# Reading an antibody interface with glutaredoxin

An arginine, the last of three in a row, sits in a loop at the heart of this site on a glutaredoxin from Pseudomonadota. The binder is an antibody Fv.

Target sequence: MKPVTLYSTSHCPYCVNAKSLLARKGVTPNEIDVGSSPQALAQMMERTRRRTVPQIYIGELHVGGFDDLAALERRGELDGLLQG

Starting design: VH: EVQLVESGGGLVQPGGSLRLSCAASGFTFSDFEMNWVRQAPGKGLEWVGEIMNKDLGYTTHYAESVKGRFTISRDDSKNSLYLQMNSLKTEDTAVYYCARLNEPSSYMRSEDERKDPWGQGTTVTVSS VL: DIVMTQTPLSLSVTPGQPASISCKSSQSFDGKHGDKNLNWVLQKPGQSPQRLIYELSKRDSGVPDRFSGSGSGTDFTLKISRVEAEDVGVYYCMQLGLFITFGQGTKLEIK

That arginine is target R51, which initially forms salt bridges with heavy-chain E50 and E103 (numbering is sequential along each chain). All structures and binding effects here come from computation and would need testing in the laboratory. Each variant is made from the current lead, the best design so far, and replaces it only by ranking higher.

## 1. Heavy-chain S105

What does S to R at position 105, in CDR-H3, do?

Result: The ranking holds steady. Serine hydrogen-bonds to target R50 and D68, while arginine finds no lasting partner. Those bonds appear dispensable, and the starting design remains the current lead.

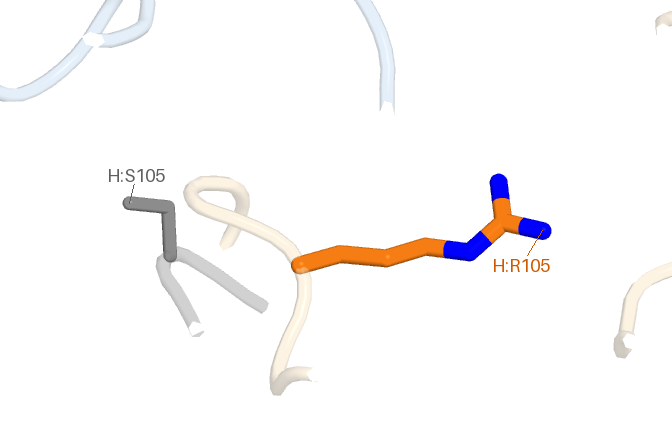
Heavy-chain S to R at position 105, with the old side chain gray, the new one orange, and no target residue (otherwise blue) near enough to draw. In every panel, a dashed line is a polar contact in that particular model; some don't hold up in repeat predictions, and the text doesn't count them.

## 2. Heavy-chain L56

How does L to Y at position 56, in CDR-H2, fare?

Result: The modelled interface improves, and this variant becomes the current lead. Leucine touches only target L41. Tyrosine also reaches T9, V34, T52 and V53 and hydrogen-bonds to the V53 backbone. The ring probably fills this largely nonpolar patch better, outweighing some packing lost by heavy-chain M52 and E103.

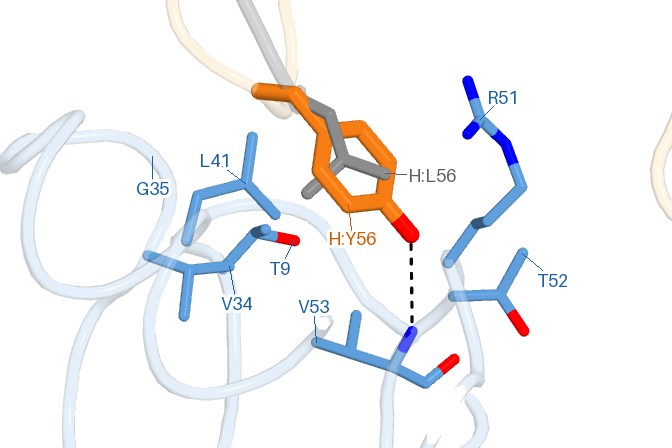
Heavy-chain L to Y at position 56, among target T9, V34, L41 and V53.

## 3. Heavy-chain Y56

What if Y to F at position 56 removes the hydroxyl?

Result: Predicted binding is about the same, so tyrosine stays. Phenylalanine gives up the backbone bond and the contact with target T52 but still meets T9, V34, L41 and V53. This suggests that the ring supplies most of the benefit.

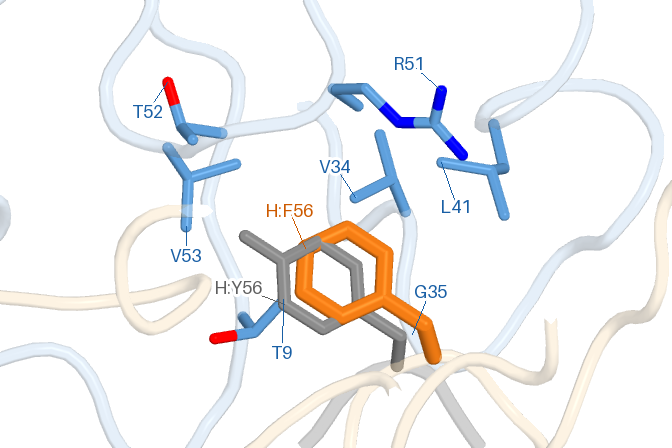
Heavy-chain Y to F at position 56, beside target V34, L41, T52 and V53.

## 4. Heavy-chain S106

What follows from S to E at position 106, in CDR-H3?

Result: The mutation is expected to enhance affinity and is carried forward. Serine has no stable contact, whereas glutamate lies against target D67. Neighbouring acids normally repel, so this contact hardly explains the gain. The loop may settle differently: heavy-chain E103 regains contact with target T52, and heavy-chain R109 hydrogen-bonds to target Y14 as heavy-chain M108 stops packing there.

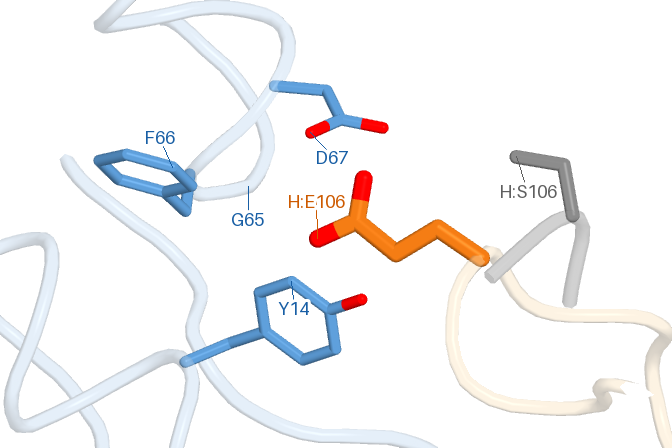
Heavy-chain S to E at position 106, near target Y14, F66 and D67.

## 5. Heavy-chain Y107

How does the design respond to Y to A at position 107, in CDR-H3?

Result: It ranks much as before, and the mutation is set aside. Tyrosine rests against target Y14, which alanine only grazes, so this aromatic contact seems to contribute little.

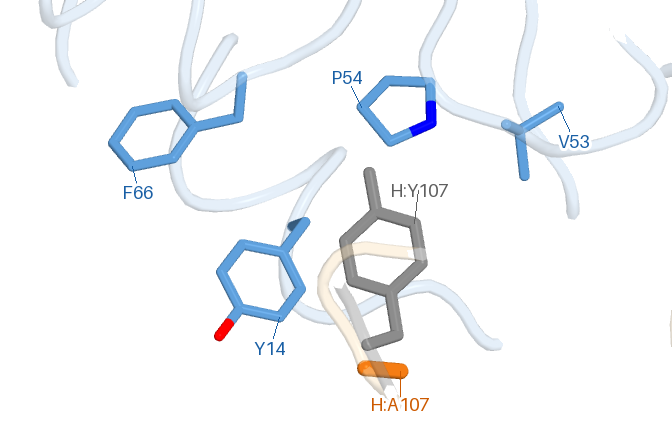
Heavy-chain Y to A at position 107, with target Y14, P54 and F66.

## 6. Heavy-chain D55

What is the effect of D to G at position 55, in CDR-H2?

Result: The variant is predicted to bind worse. Aspartate sits against target H11, while glycine merely brushes T9 and G35. Lost packing may be responsible, as may extra flexibility beside heavy-chain Y56.

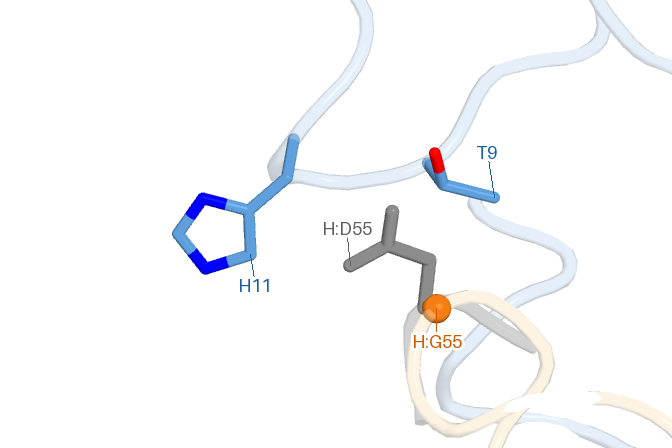
Heavy-chain D to G at position 55, beside target T9 and H11.

## 7. Heavy-chain E106

Where does E to Y at position 106 rank?

Result: It ranks lower, so glutamate stays. Tyrosine trades the approach to target D67 for a hydrogen bond to R50. Meanwhile, heavy-chain D55, E103 and R109 lose contacts with target H11, the T52 backbone and Y14, respectively. These losses may outweigh any relief from repulsion.

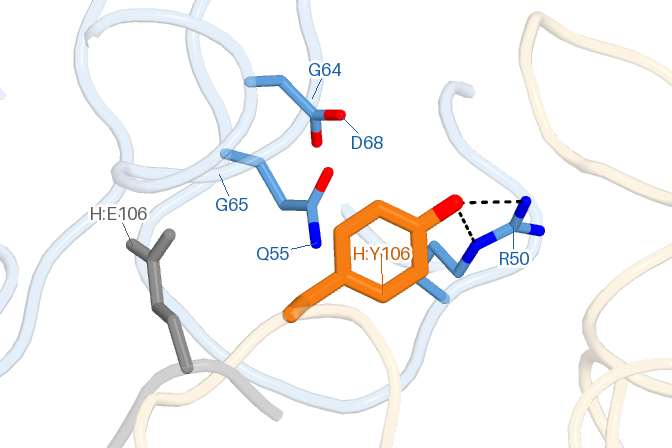
Heavy-chain E to Y at position 106, near target R50, Q55 and D68.

## 8. Heavy-chain E103

What happens when E to Q at position 103 removes a CDR-H3 charge?

Result: The ranking is essentially unchanged, and glutamate is retained. It forms a salt bridge with target R50 and hydrogen bonds with R51 and T52, whereas glutamine only leans on R51. The pose shifts, however, and new contacts, including a salt bridge from light-chain D30 to target R49, may compensate.

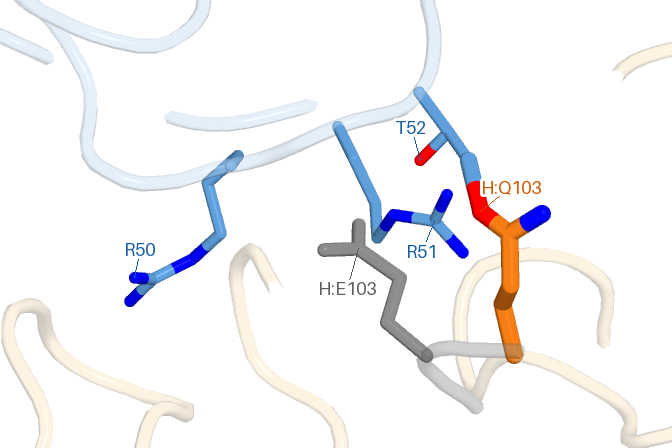
Heavy-chain E to Q at position 103, against target R50, R51 and T52.

## 9. Light-chain L98

How does L to Y at position 98, in CDR-L3, compare?

Result: The modelled interface deteriorates. Leucine contacts target E46, and tyrosine adds M45 and R49. Other contacts rearrange, with heavy-chain M52 leaving target L41 and heavy-chain E106 leaving target D67. The larger ring may disturb the overall fit despite touching more.

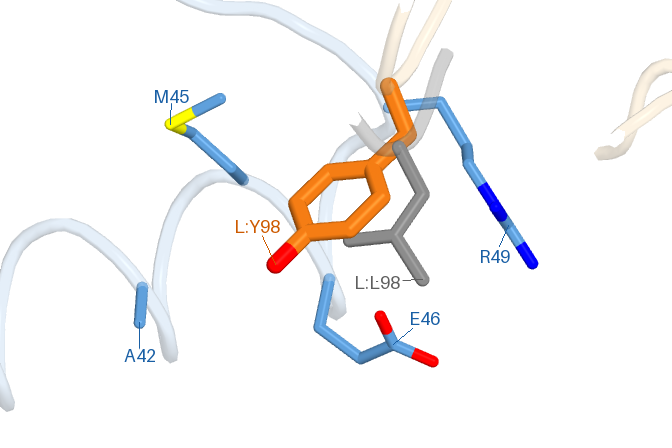
Light-chain L to Y at position 98, beside target M45, E46 and R49.

## 10. Light-chain L96

What comes of L to Q at position 96, in CDR-L3?

Result: Expected affinity stays level, and the current lead stands. Leucine lies against target R51, while glutamine makes no persistent contact. New packing on target R49 by light-chain D30 and L98 may offset this and other losses.

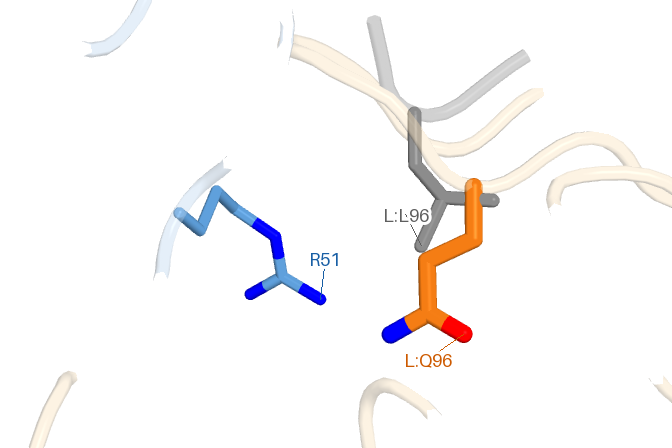
Light-chain L to Q at position 96, near target R51.

## 11. Heavy-chain T59

What does T to Y at position 59, in CDR-H2, bring?

Result: The variant ranks alongside the current lead and is not kept. Threonine touches target P38 and L41. Tyrosine preserves that packing and adds hydrogen bonds to the G35 and S37 backbone. Such bonds may do little more than replace bonds to water.

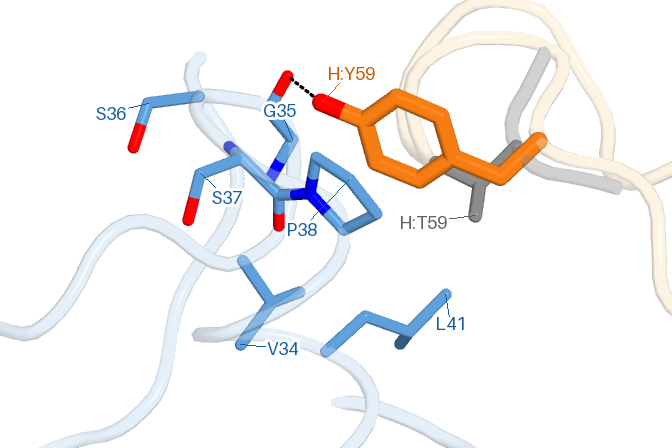
Heavy-chain T to Y at position 59, with target G35, S37, P38 and L41.

## 12. Light-chain F99

How does F to L at position 99, in CDR-L3, turn out?

Result: No clear change in binding is predicted, so phenylalanine remains. Leucine loses the ring's contact with target M45, but heavy-chain H61 picks up that methionine, perhaps compensating.

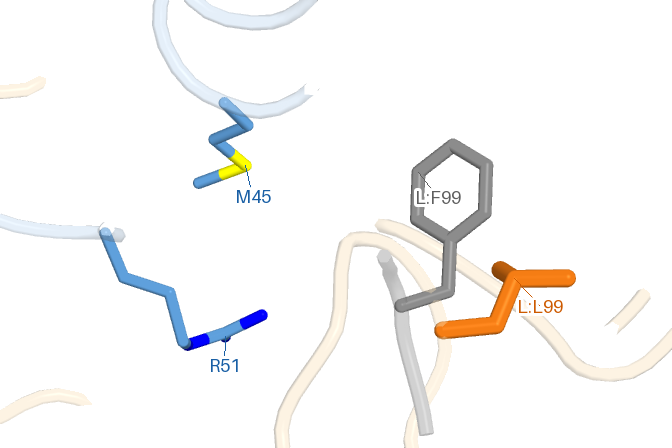
Light-chain F to L at position 99, near target M45 and R51.

## 13. Heavy-chain M52

What about M to F at position 52, in CDR-H2?

Result: This variant ranks higher and becomes the current lead. Methionine reaches only target L41, while phenylalanine spans L41, M45 and R51. A rigid, flat ring plausibly suits both the nonpolar helix face and the neighbouring arginine.

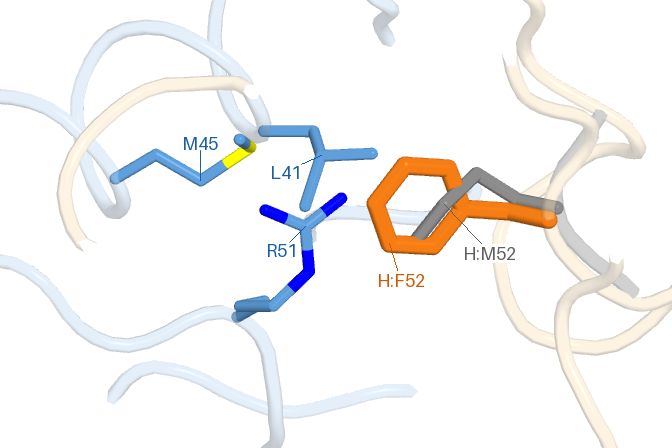
Heavy-chain M to F at position 52, among target L41, M45 and R51.

## 14. Light-chain N37

How does N to W at position 37, in CDR-L1, affect the design?

Result: It is expected to reduce affinity. Asparagine hydrogen-bonds to the backbone of target R49, whereas tryptophan presses against R50. Heavy-chain E103 also loses its bonds to the backbone of target R51 and T52, suggesting that the bulk unseats this loop.

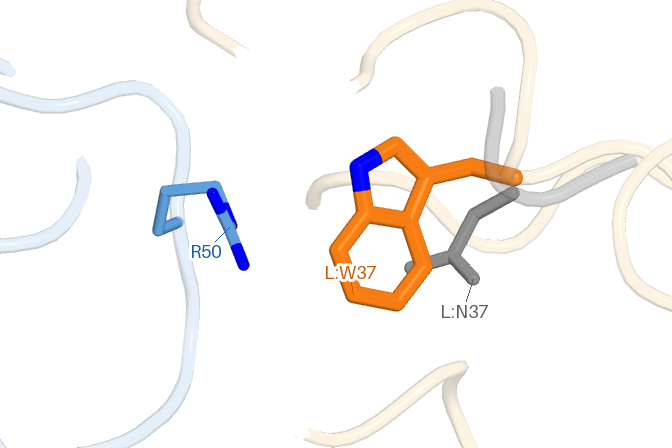
Light-chain N to W at position 37, beside target R50.

## 15. Heavy-chain T59

What happens when T to V at position 59 swaps a hydroxyl for a methyl?

Result: The design ranks worse. Both residues touch target P38 and L41, so local contacts offer no explanation, although heavy-chain F52 and light-chain F99 lose hold of target R51. Since tyrosine is tolerated in an earlier lead, some polarity may be useful here.

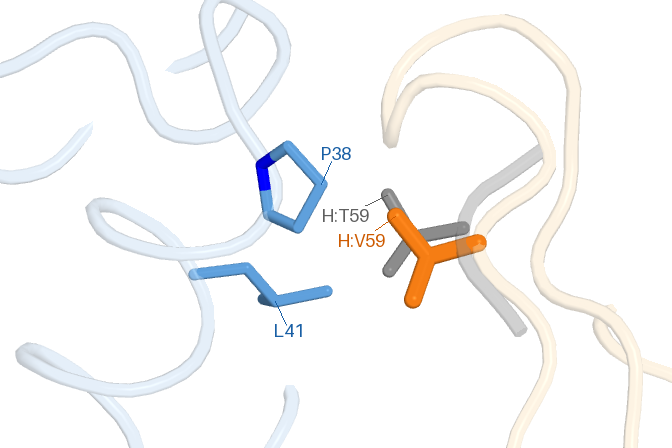
Heavy-chain T to V at position 59, against target P38 and L41.

## 16. Light-chain Q27

Where does Q to H at position 27, in CDR-L1, leave the design?

Result: Its rank hardly moves, and glutamine stays. The hydrogen bond to target R49 fades to a glancing contact, possibly balanced by light-chain H33 settling against target H62, V63 and G64.

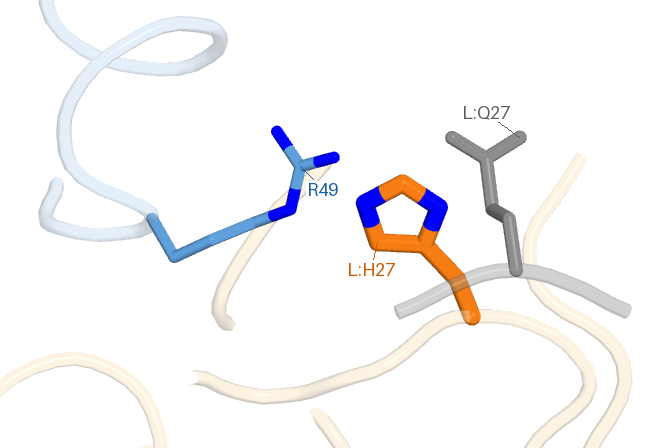
Light-chain Q to H at position 27, near target R49.

## 17. Light-chain F99

How does F to L at position 99 fare with heavy-chain F52 present?

Result: Predicted binding is again similar, and the mutation is left out. The phenylalanine backbone now hydrogen-bonds to target R51, while leucine makes no lasting contact. The backbone of light-chain G97 bonds to that arginine instead, which may cover the loss.

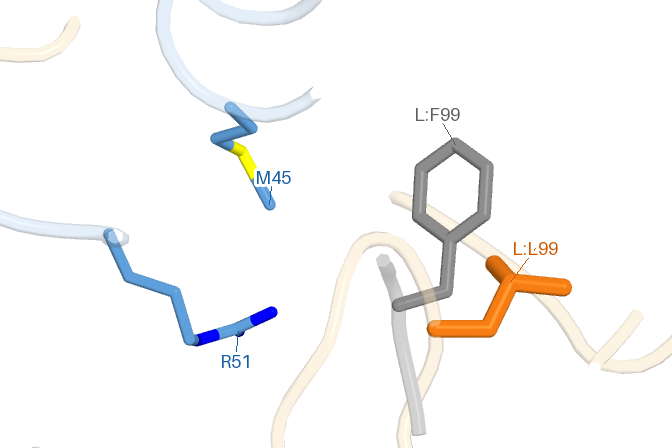
Light-chain F to L at position 99, with target M45 and R51.

## 18. Heavy-chain E103

What does E to Q at position 103 do with heavy-chain F52 present?

Result: This time the variant is predicted to bind worse. Glutamate hydrogen-bonds to target T52 and the backbone of R51 and T52. Glutamine bonds to the R49 backbone instead, and heavy-chain T59 loses target P38. The contrast with variant 8 suggests that compensation depends on the surrounding residues.

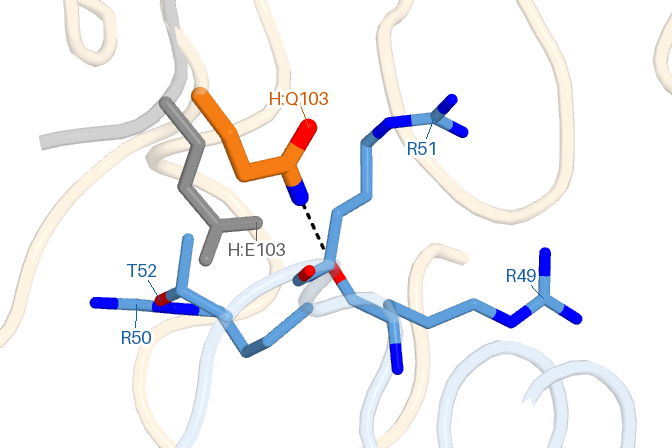
Heavy-chain E to Q at position 103, beside target R49, R50, R51 and T52.

## What the predictions favor

Variant 13 is the best overall and ranks far better than the start. It carries three heavy-chain mutations: M to F at position 52, L to Y at position 56 and S to E at position 106.

Final design: VH: EVQLVESGGGLVQPGGSLRLSCAASGFTFSDFEMNWVRQAPGKGLEWVGEIFNKDYGYTTHYAESVKGRFTISRDDSKNSLYLQMNSLKTEDTAVYYCARLNEPSEYMRSEDERKDPWGQGTTVTVSS VL: DIVMTQTPLSLSVTPGQPASISCKSSQSFDGKHGDKNLNWVLQKPGQSPQRLIYELSKRDSGVPDRFSGSGSGTDFTLKISRVEAEDVGVYYCMQLGLFITFGQGTKLEIK

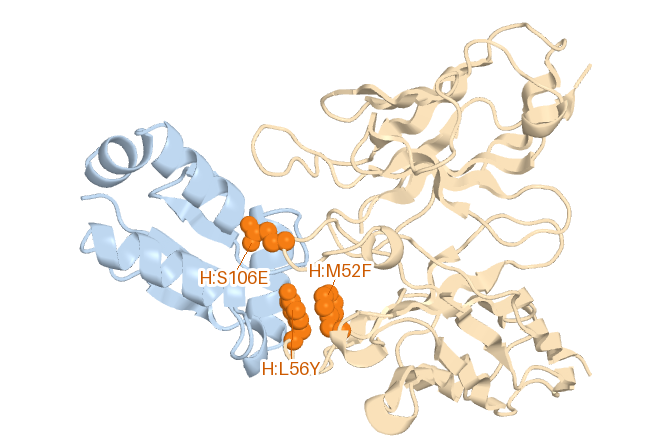
The final complex, with the target pale blue, the binder pale orange and side chains that differ from the start as orange spheres.

The predictions favor aromatic rings at heavy-chain positions 52 and 56, covering the patch around target V34, L41, M45 and V53. Acids line the arginine loop in the model: heavy-chain E33 and E50 pair with target R51, light-chain E55 pairs with target R50, and heavy-chain E103 holds the loop's backbone. Glutamate is also preferred at heavy-chain position 106, though the reason is unclear.

Compact residues are worth preserving around this core, namely heavy-chain D55 and light-chain N37 and L98. The substitutions to avoid are glycine at heavy-chain position 55, valine at 59, glutamine at 103 and tyrosine at 106, along with tryptophan at light-chain position 37 and tyrosine at 98.